# Shaping a minibinder against a glutaredoxin family protein

The starting design is an 88-residue helical minibinder, and its target is a glutaredoxin family protein from an Actinomycetales bacterium.

Starting design: MSVEERMRRIRETLRELRRVFAEIYRMSPEERRRAVRELRRRRDELRRTMERLLRELEGDFEEHPELHMYRATFEMKMRRLEEIIAAQ

Target: MVDESATQDAAAGEDVRIVLYTREDCHLCDVAFAIVEQVSLETGDEFIAVDIDYYPELRERFSDDVPVLAVDGRLVARWRFTAEMLRAALGRE

The predicted pose of the binder on its target:
Amino acid sequence: MVDESATQDAAAGEDVRIVLYTREDCHLCDVAFAIVEQVSLETGDEFIAVDIDYYPELRERFSDDVPVLAVDGRLVARWRFTAEMLRAALGRE
Amino acid sequence: MSVEERMRRIRETLRELRRVFAEIYRMSPEERRRAVRELRRRRDELRRTMERLLRELEGDFEEHPELHMYRATFEMKMRRLEEIIAAQ
């Protein structure tokens, strides 16, 4: 897991509920990002993107799995997911 | 300026970028077309500001690994903004 204090210090200065684990040159990651951003704006829940290649433990853990979606510290999905799945994980159905 | 102050400014820049997206989300298609010039100006200013701040912190990434998260989040959001602007 990436340093949890860094995750919680993300852009909003509050707890960030949505983490998207990504890497460069990853088409599925770009698709996932667009979904996450749309839902984030819709619900008001903030997100961060984490490039796994800067974190050896994450690279080892997720190298074949990106994009990985986590909500509130639990892994929800990898590779492909829908806005509905993310809303459900946030409790915003 | 201290490392902490520069990091605060990075977070402020990310919050401004989030505000840009929140504004776009509320716009009709017609409003987006009318806003394109202003969106380009804000995009360019955000890019210049973040690039400068990250460059000033280049020697600090090892001690402050959250900078990688800020950079990645910013870059992905900016690619999305460029797509939105280009679609108008």

The binder's helix 3 lies across the target's strands and a neighboring helix. Its Met76 and Lys77 rest on the target's Phe33, while its Arg79 and Arg80 pair with the target's Asp30 and Glu37. From helix 1, the binder's Arg18 reaches the target's Ser40 and Glu46, and its Phe21 and Tyr25 cover the target's Leu41.

All structures here, and all judgments of whether binding rises, falls or holds, are computed rather than measured. Each variant is built on and compared with the working design, the best one so far. Replacements always refer to binder residues.

## Helix 3 over the target's strands

After changing Ala72 to Arg, does the binder attach better than before?

Prediction: yes, far better. Alanine in helix 3 only grazes the target's Ala49 and Asp51. Arginine lies along the target's Ala49, Val50 and Asp51, hydrogen-bonds to Thr22 and the Arg23 backbone, and forms a salt bridge with Glu24. A long stem with a positive, hydrogen-donating tip seems well matched to this acidic patch. Arg72 enters the working design.

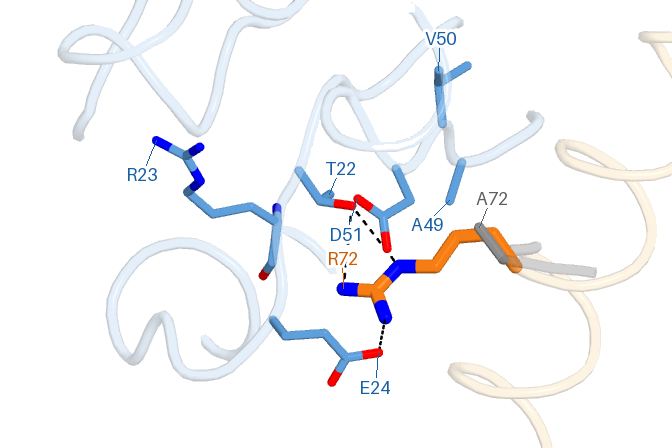
Ala72 to Arg beside the target's Thr22, Glu24 and Asp51, with the old side chain gray, the new one orange and target residues blue. Only one of the repeated predictions is pictured each time, with dashes for its possible hydrogen bonds; the description keeps to bonds found in a majority of the models.

## Helix 1 and the periphery

Do Arg18 to Met and Glu62 to Gln together weaken or strengthen binding?

Prediction: they weaken it greatly. Methionine cannot reproduce arginine's hydrogen bonds to the target's Ser40 or its salt bridge with Glu46, and it makes only glancing contact. Loop position 62 has no lasting target contact either way, so losing Arg18 is the likelier cause.

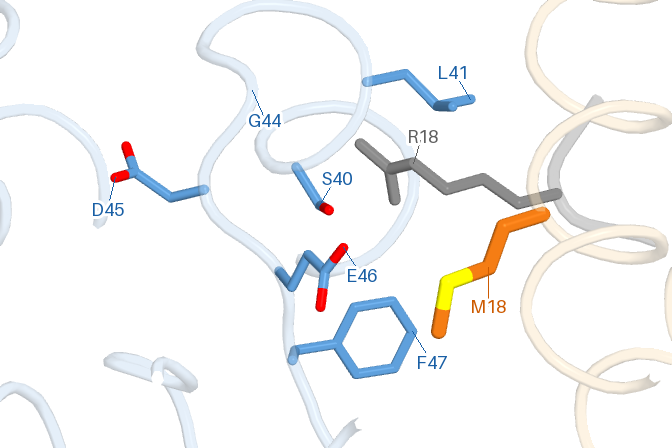
Arg18 to Met near the target's Ser40, Leu41 and Glu46.

What is the verdict on Glu58 to Arg?

Prediction: neutral. Neither side chain at this helix 2 position stays in touch with the target, which may be why even a charge reversal passes unnoticed. Glu58 stays.

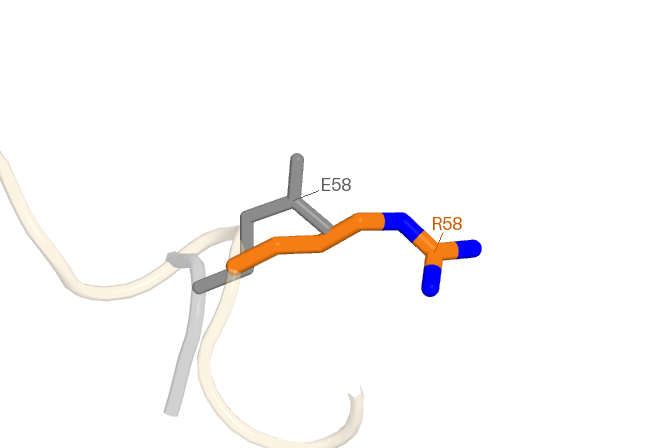
Glu58 to Arg, with no target residue close enough to draw.

Would Glu66 to Leu be a step backward?

Prediction: no, more like standing still. At the start of helix 3, glutamate has no steady partner, whereas leucine touches Ala10 in a target loop. That contact and a few gained elsewhere apparently add little, and the working design is unchanged.

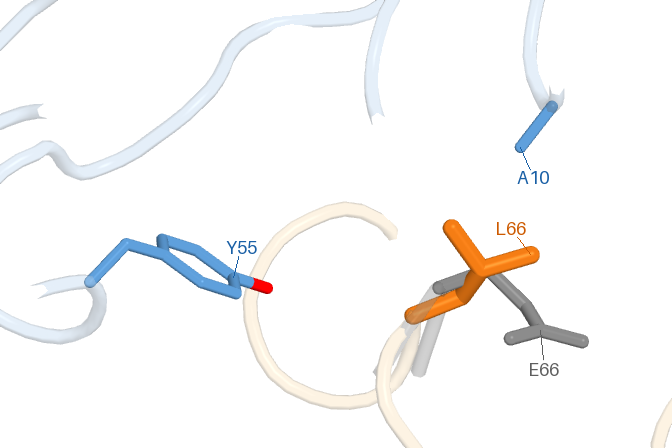
Glu66 to Leu near the target's Ala10 and Tyr55.

If Phe61 to Met were made, would binding suffer?

Prediction: no, it would hold steady. One hydrophobic loop residue replaces another, and neither engages the target. Phe61 is kept.

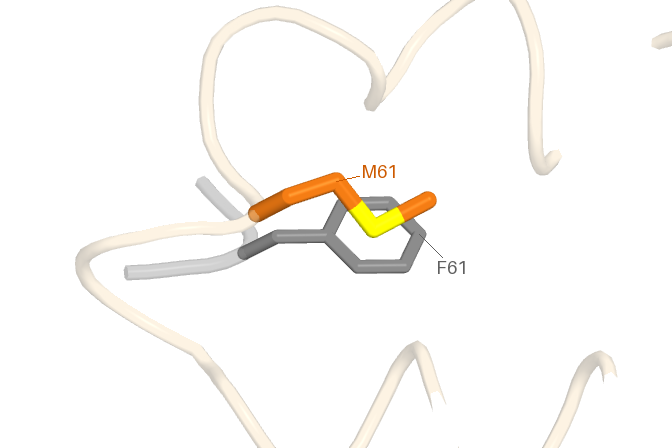
Phe61 to Met, with no target residue within drawing range.

## Helices 1 and 3 across the target's face

What is the binding verdict on Phe21 to Leu with Arg72 to Gln?

Prediction: unfavorable, with much weaker binding. Phe21 normally rests against the target's Glu37, and Arg72 supplies the polar network around the target's Thr22. The variant cannot be placed reliably, so its contacts are unknown. Glutamine's shorter reach and lack of charge may matter, but the smaller Leu21 could share the blame.

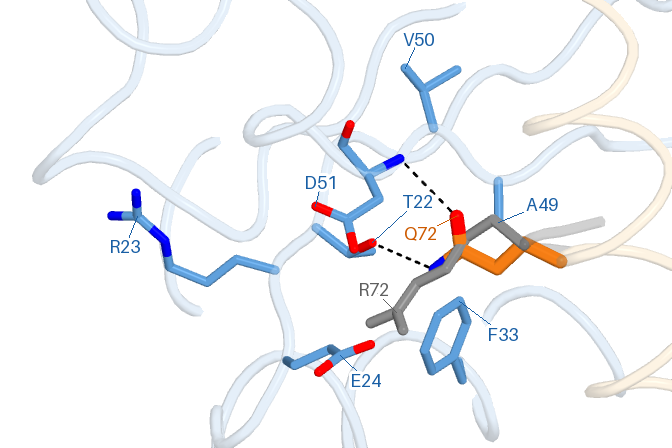
Arg72 to Gln near the target's Thr22, Glu24 and Asp51.

With Arg18 to Glu and Ala22 to Leu, does the binder attach better?

Prediction: no, less well. Leu22 turns a faint touch on the target's Leu41 into real packing. Glu18, however, gives up arginine's bonds to the target's Ser40 and Glu46 and brings a negative charge near Glu37. Those costs plausibly outweigh the added packing.

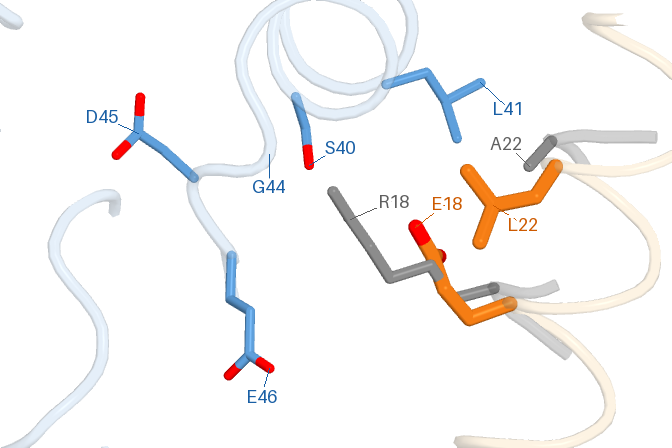
Arg18 to Glu and Ala22 to Leu near the target's Ser40, Leu41 and Glu46.

Does Arg72 to Val weaken or strengthen binding?

Prediction: it weakens it. Valine still meets the target's Ala49 and Asp51, but the bonds to Thr22, Arg23 and Glu24 disappear. This lone replacement suggests that a short hydrophobic group cannot stand in for arginine's reach and polar tip.

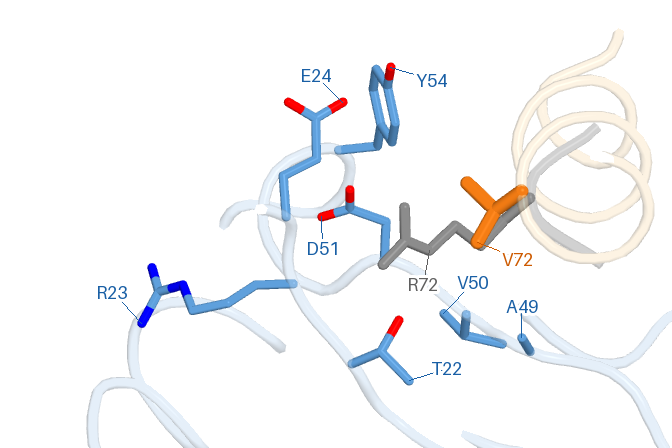
Arg72 to Val among the target's Thr22, Glu24, Ala49 and Asp51.

What is the verdict on Phe21 to Tyr with Met76 to Trp?

Prediction: strongly detrimental. Tyr21 keeps the contact with the target's Glu37 and adds Leu41. Met76 fits against the target's Thr22 and Phe33, whereas tryptophan leaves Thr22 for Ala34, and the binder's Lys77 loses its hold on Phe33. The bulky ring may fit poorly, though the two replacements cannot be separated.

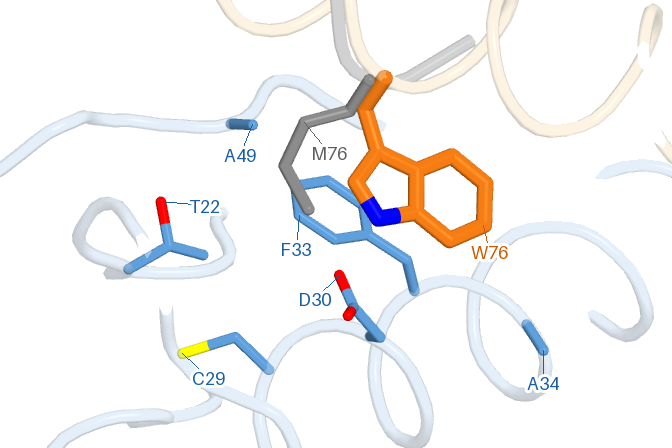
Met76 to Trp near the target's Thr22, Phe33 and Ala34.

Would Met76 to Lys with Arg79 to Gln be a step backward?

Prediction: yes, binding worsens sharply. No dependable binding arrangement emerges. Lysine would put a charge where methionine packs against the target's Phe33, and glutamine cannot keep the salt bridge to the target's Asp30. Either could be costly.

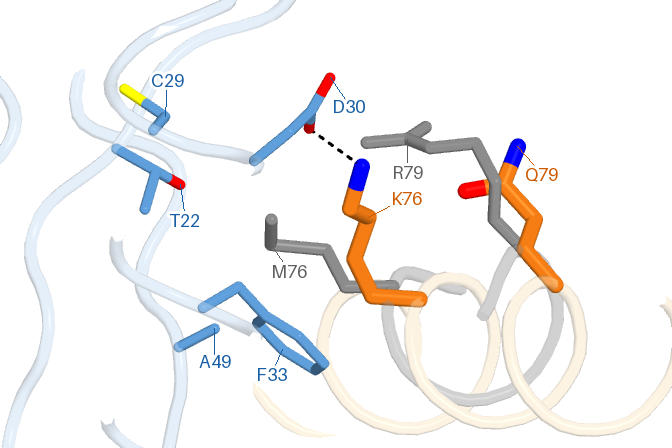
Met76 to Lys and Arg79 to Gln near the target's Asp30 and Phe33.

If Arg72 to Glu and Thr73 to Ile were made, would binding suffer?

Prediction: yes, severely. Again the binder's placement is uncertain, so only chemistry offers clues. Glutamate would face the target's acidic Glu24 and Asp51, while isoleucine lacks the hydroxyl with which Thr73 can bond to the target's Ala49 backbone.

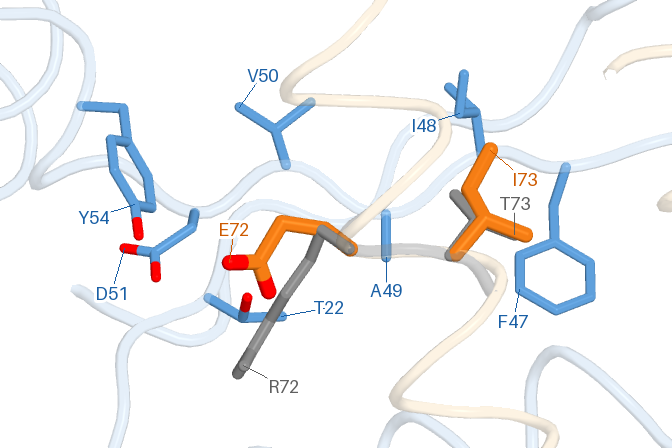
Arg72 to Glu and Thr73 to Ile, overlaid on the working design's pose near the target's Thr22, Ala49 and Asp51.

What is the binding verdict on Met76 to Tyr with Arg80 to Ile?

Prediction: unfavorable, by a wide margin. Tyrosine touches the target's Asp30, Phe33 and Ala49 but, like tryptophan, misses Thr22. Arg80 only skims the target here, and isoleucine does no more. The ring is a suspect, as is removing a positive charge near the target's Glu37.

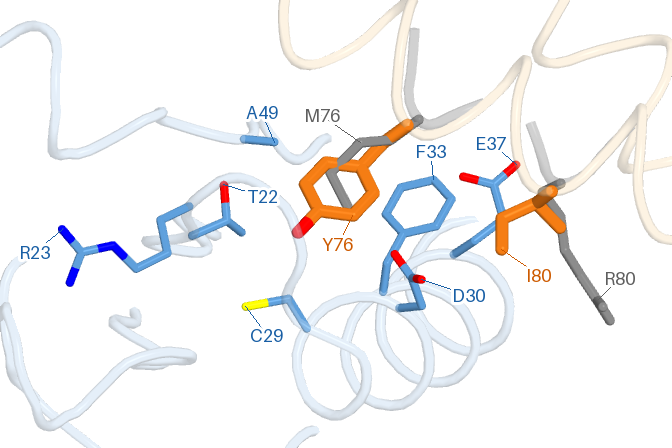
Met76 to Tyr and Arg80 to Ile near the target's Asp30, Phe33 and Glu37.

## The target's loops and the Phe33 to Leu41 surface

After Glu66 to Leu and Met69 to Ser, does the binder attach better?

Prediction: yes, it attaches better. Previously unengaged, position 66 now packs against the target's Ala11 and Ala12. In helix 3, serine keeps methionine's contacts with the target's Ile48 and Val50 and adds hydrogen bonds to Tyr55 and the Ala10 backbone. Elsewhere, the binder's Arg80 gains a salt bridge to Glu37 as its Arg18 loses one to Glu46.

Because Leu66 alone made no real difference, the gain probably comes from serine or from the pairing. Both join the working design.

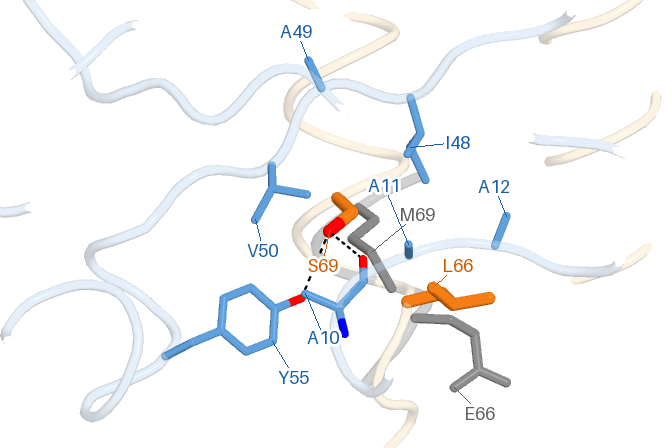
Met69 to Ser and Glu66 to Leu near the target's Ala10, Ala11, Ala12 and Tyr55.

Do Arg18 to Lys and Phe21 to Leu weaken or strengthen binding?

Prediction: they weaken it. Lysine keeps the charge but trades arginine's bonds to the target's Ser40 for one to the Gly44 backbone. Leucine contacts the target's Leu41 instead of Glu37. Similar chemistry apparently does not guarantee a similar fit, though either replacement could be responsible.

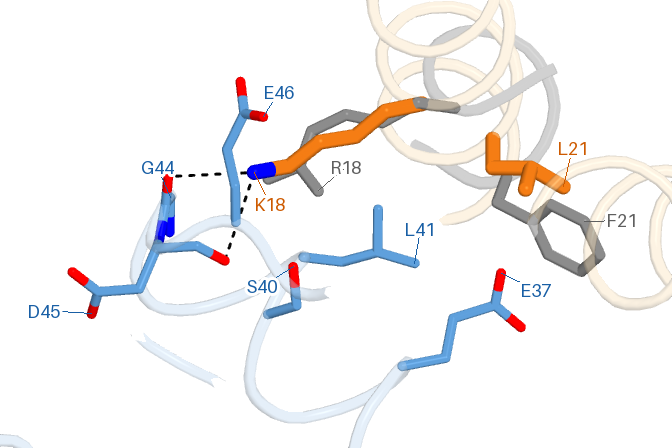
Arg18 to Lys and Phe21 to Leu near the target's Glu37, Ser40, Leu41 and Gly44.

What is the verdict on Ser69 to Ala with Met76 to Trp?

Prediction: highly detrimental. Without the hydroxyl, position 69 loses its hydrogen bonds and touches only the target's Val50. Tryptophan again leaves the target's Thr22, lying along Phe33, Ala34 and Glu37, and contacts shift on binder helix 1. Both replacements may contribute.

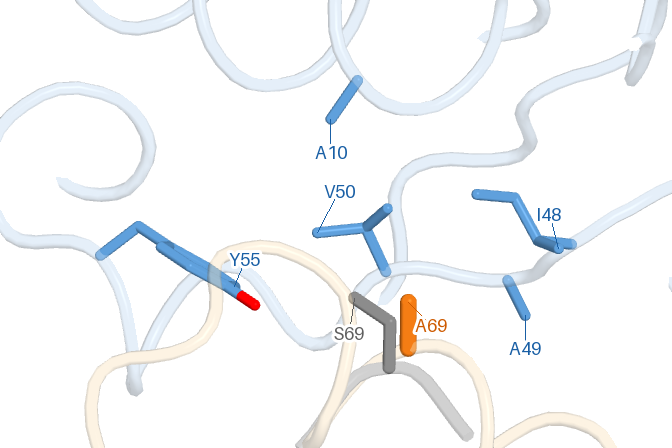
Ser69 to Ala near the target's Ala10, Val50 and Tyr55.

Would Phe21 to Asn with Met76 to Phe be a step backward?

Prediction: yes, binding worsens. Asn21 exchanges ring packing on the target's Glu37 for a hydrogen bond and also touches Leu41. Phe76 meets the target's Phe33 and Glu37 but not Thr22, and the binder's Arg18 lets go of Ser40. Every ring tried at 76 misses Thr22, hinting that methionine's flexibility matters.

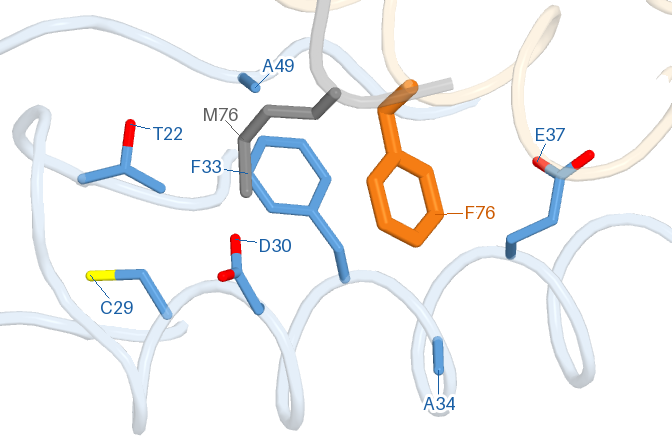
Met76 to Phe near the target's Thr22, Phe33 and Glu37.

If Glu62 to Ala and Lys77 to Leu were made, would binding suffer?

Prediction: no, it would actually improve. Position 62 remains out of contact. Leu77 keeps lysine's packing on the target's Phe33 and Phe47 but gives up the salt bridge to Glu37, which now hydrogen-bonds with the binder's Tyr25. A nonpolar side chain plausibly suits these two rings better, although neither replacement is tested alone. Both are carried forward.

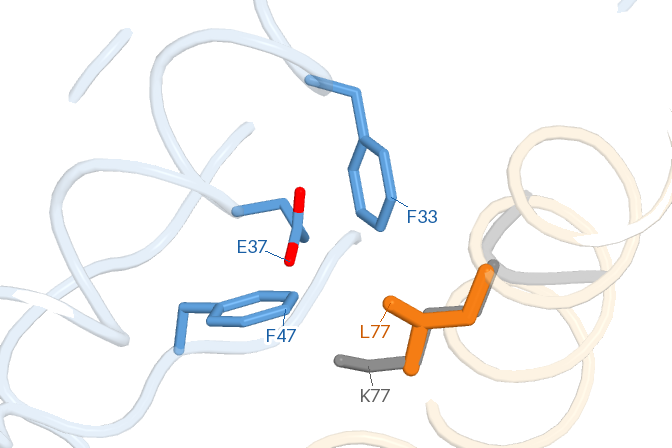
Lys77 to Leu beside the target's Phe33, Glu37 and Phe47.

## The whole interface

The best design overall combines Ala62, Leu66, Ser69, Arg72 and Leu77. It is predicted to bind far better than the start, with a confidently modelled interface.

Final design: MSVEERMRRIRETLRELRRVFAEIYRMSPEERRRAVRELRRRRDELRRTMERLLRELEGDFAEHPLLHSYRRTFEMLMRRLEEIIAAQ

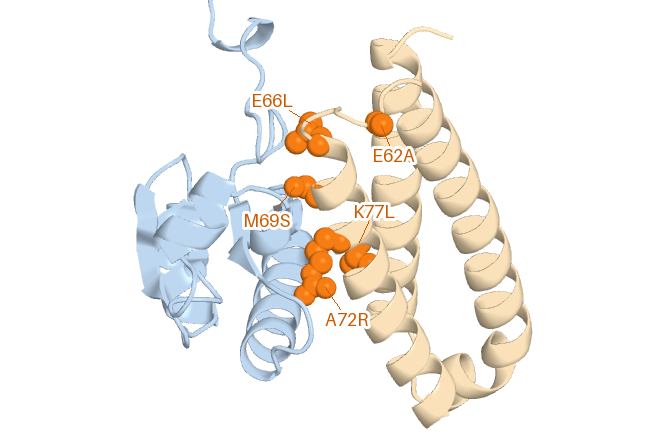
The final complex, with the target pale blue, the binder pale orange and side chains that differ from the start as orange spheres.

The predictions favor an interface carried by binder helix 3. The clearest preference is arginine at 72, reaching the target's Thr22 and Arg23 backbone beside the acidic Glu24. They also favor a small hydrogen-bonding residue at 69, accompanied by Leu66, and flexible or aliphatic hydrophobes, Met76 and Leu77, against the target's Phe33. Thr73 holds the target's Ala49 backbone, while Arg79 and Arg80 complement its Asp30 and Glu37.

On helix 1, the predictions favor keeping Arg18 and Phe21, although Arg18's partners vary between models and both were replaced only in paired variants. The single replacements at 58 and 61, away from the target, offer no predicted gain. The predictions argue against short or acidic residues at 72 and, with the same caution about pairing, against rings or a charge at 76 and acid at 18.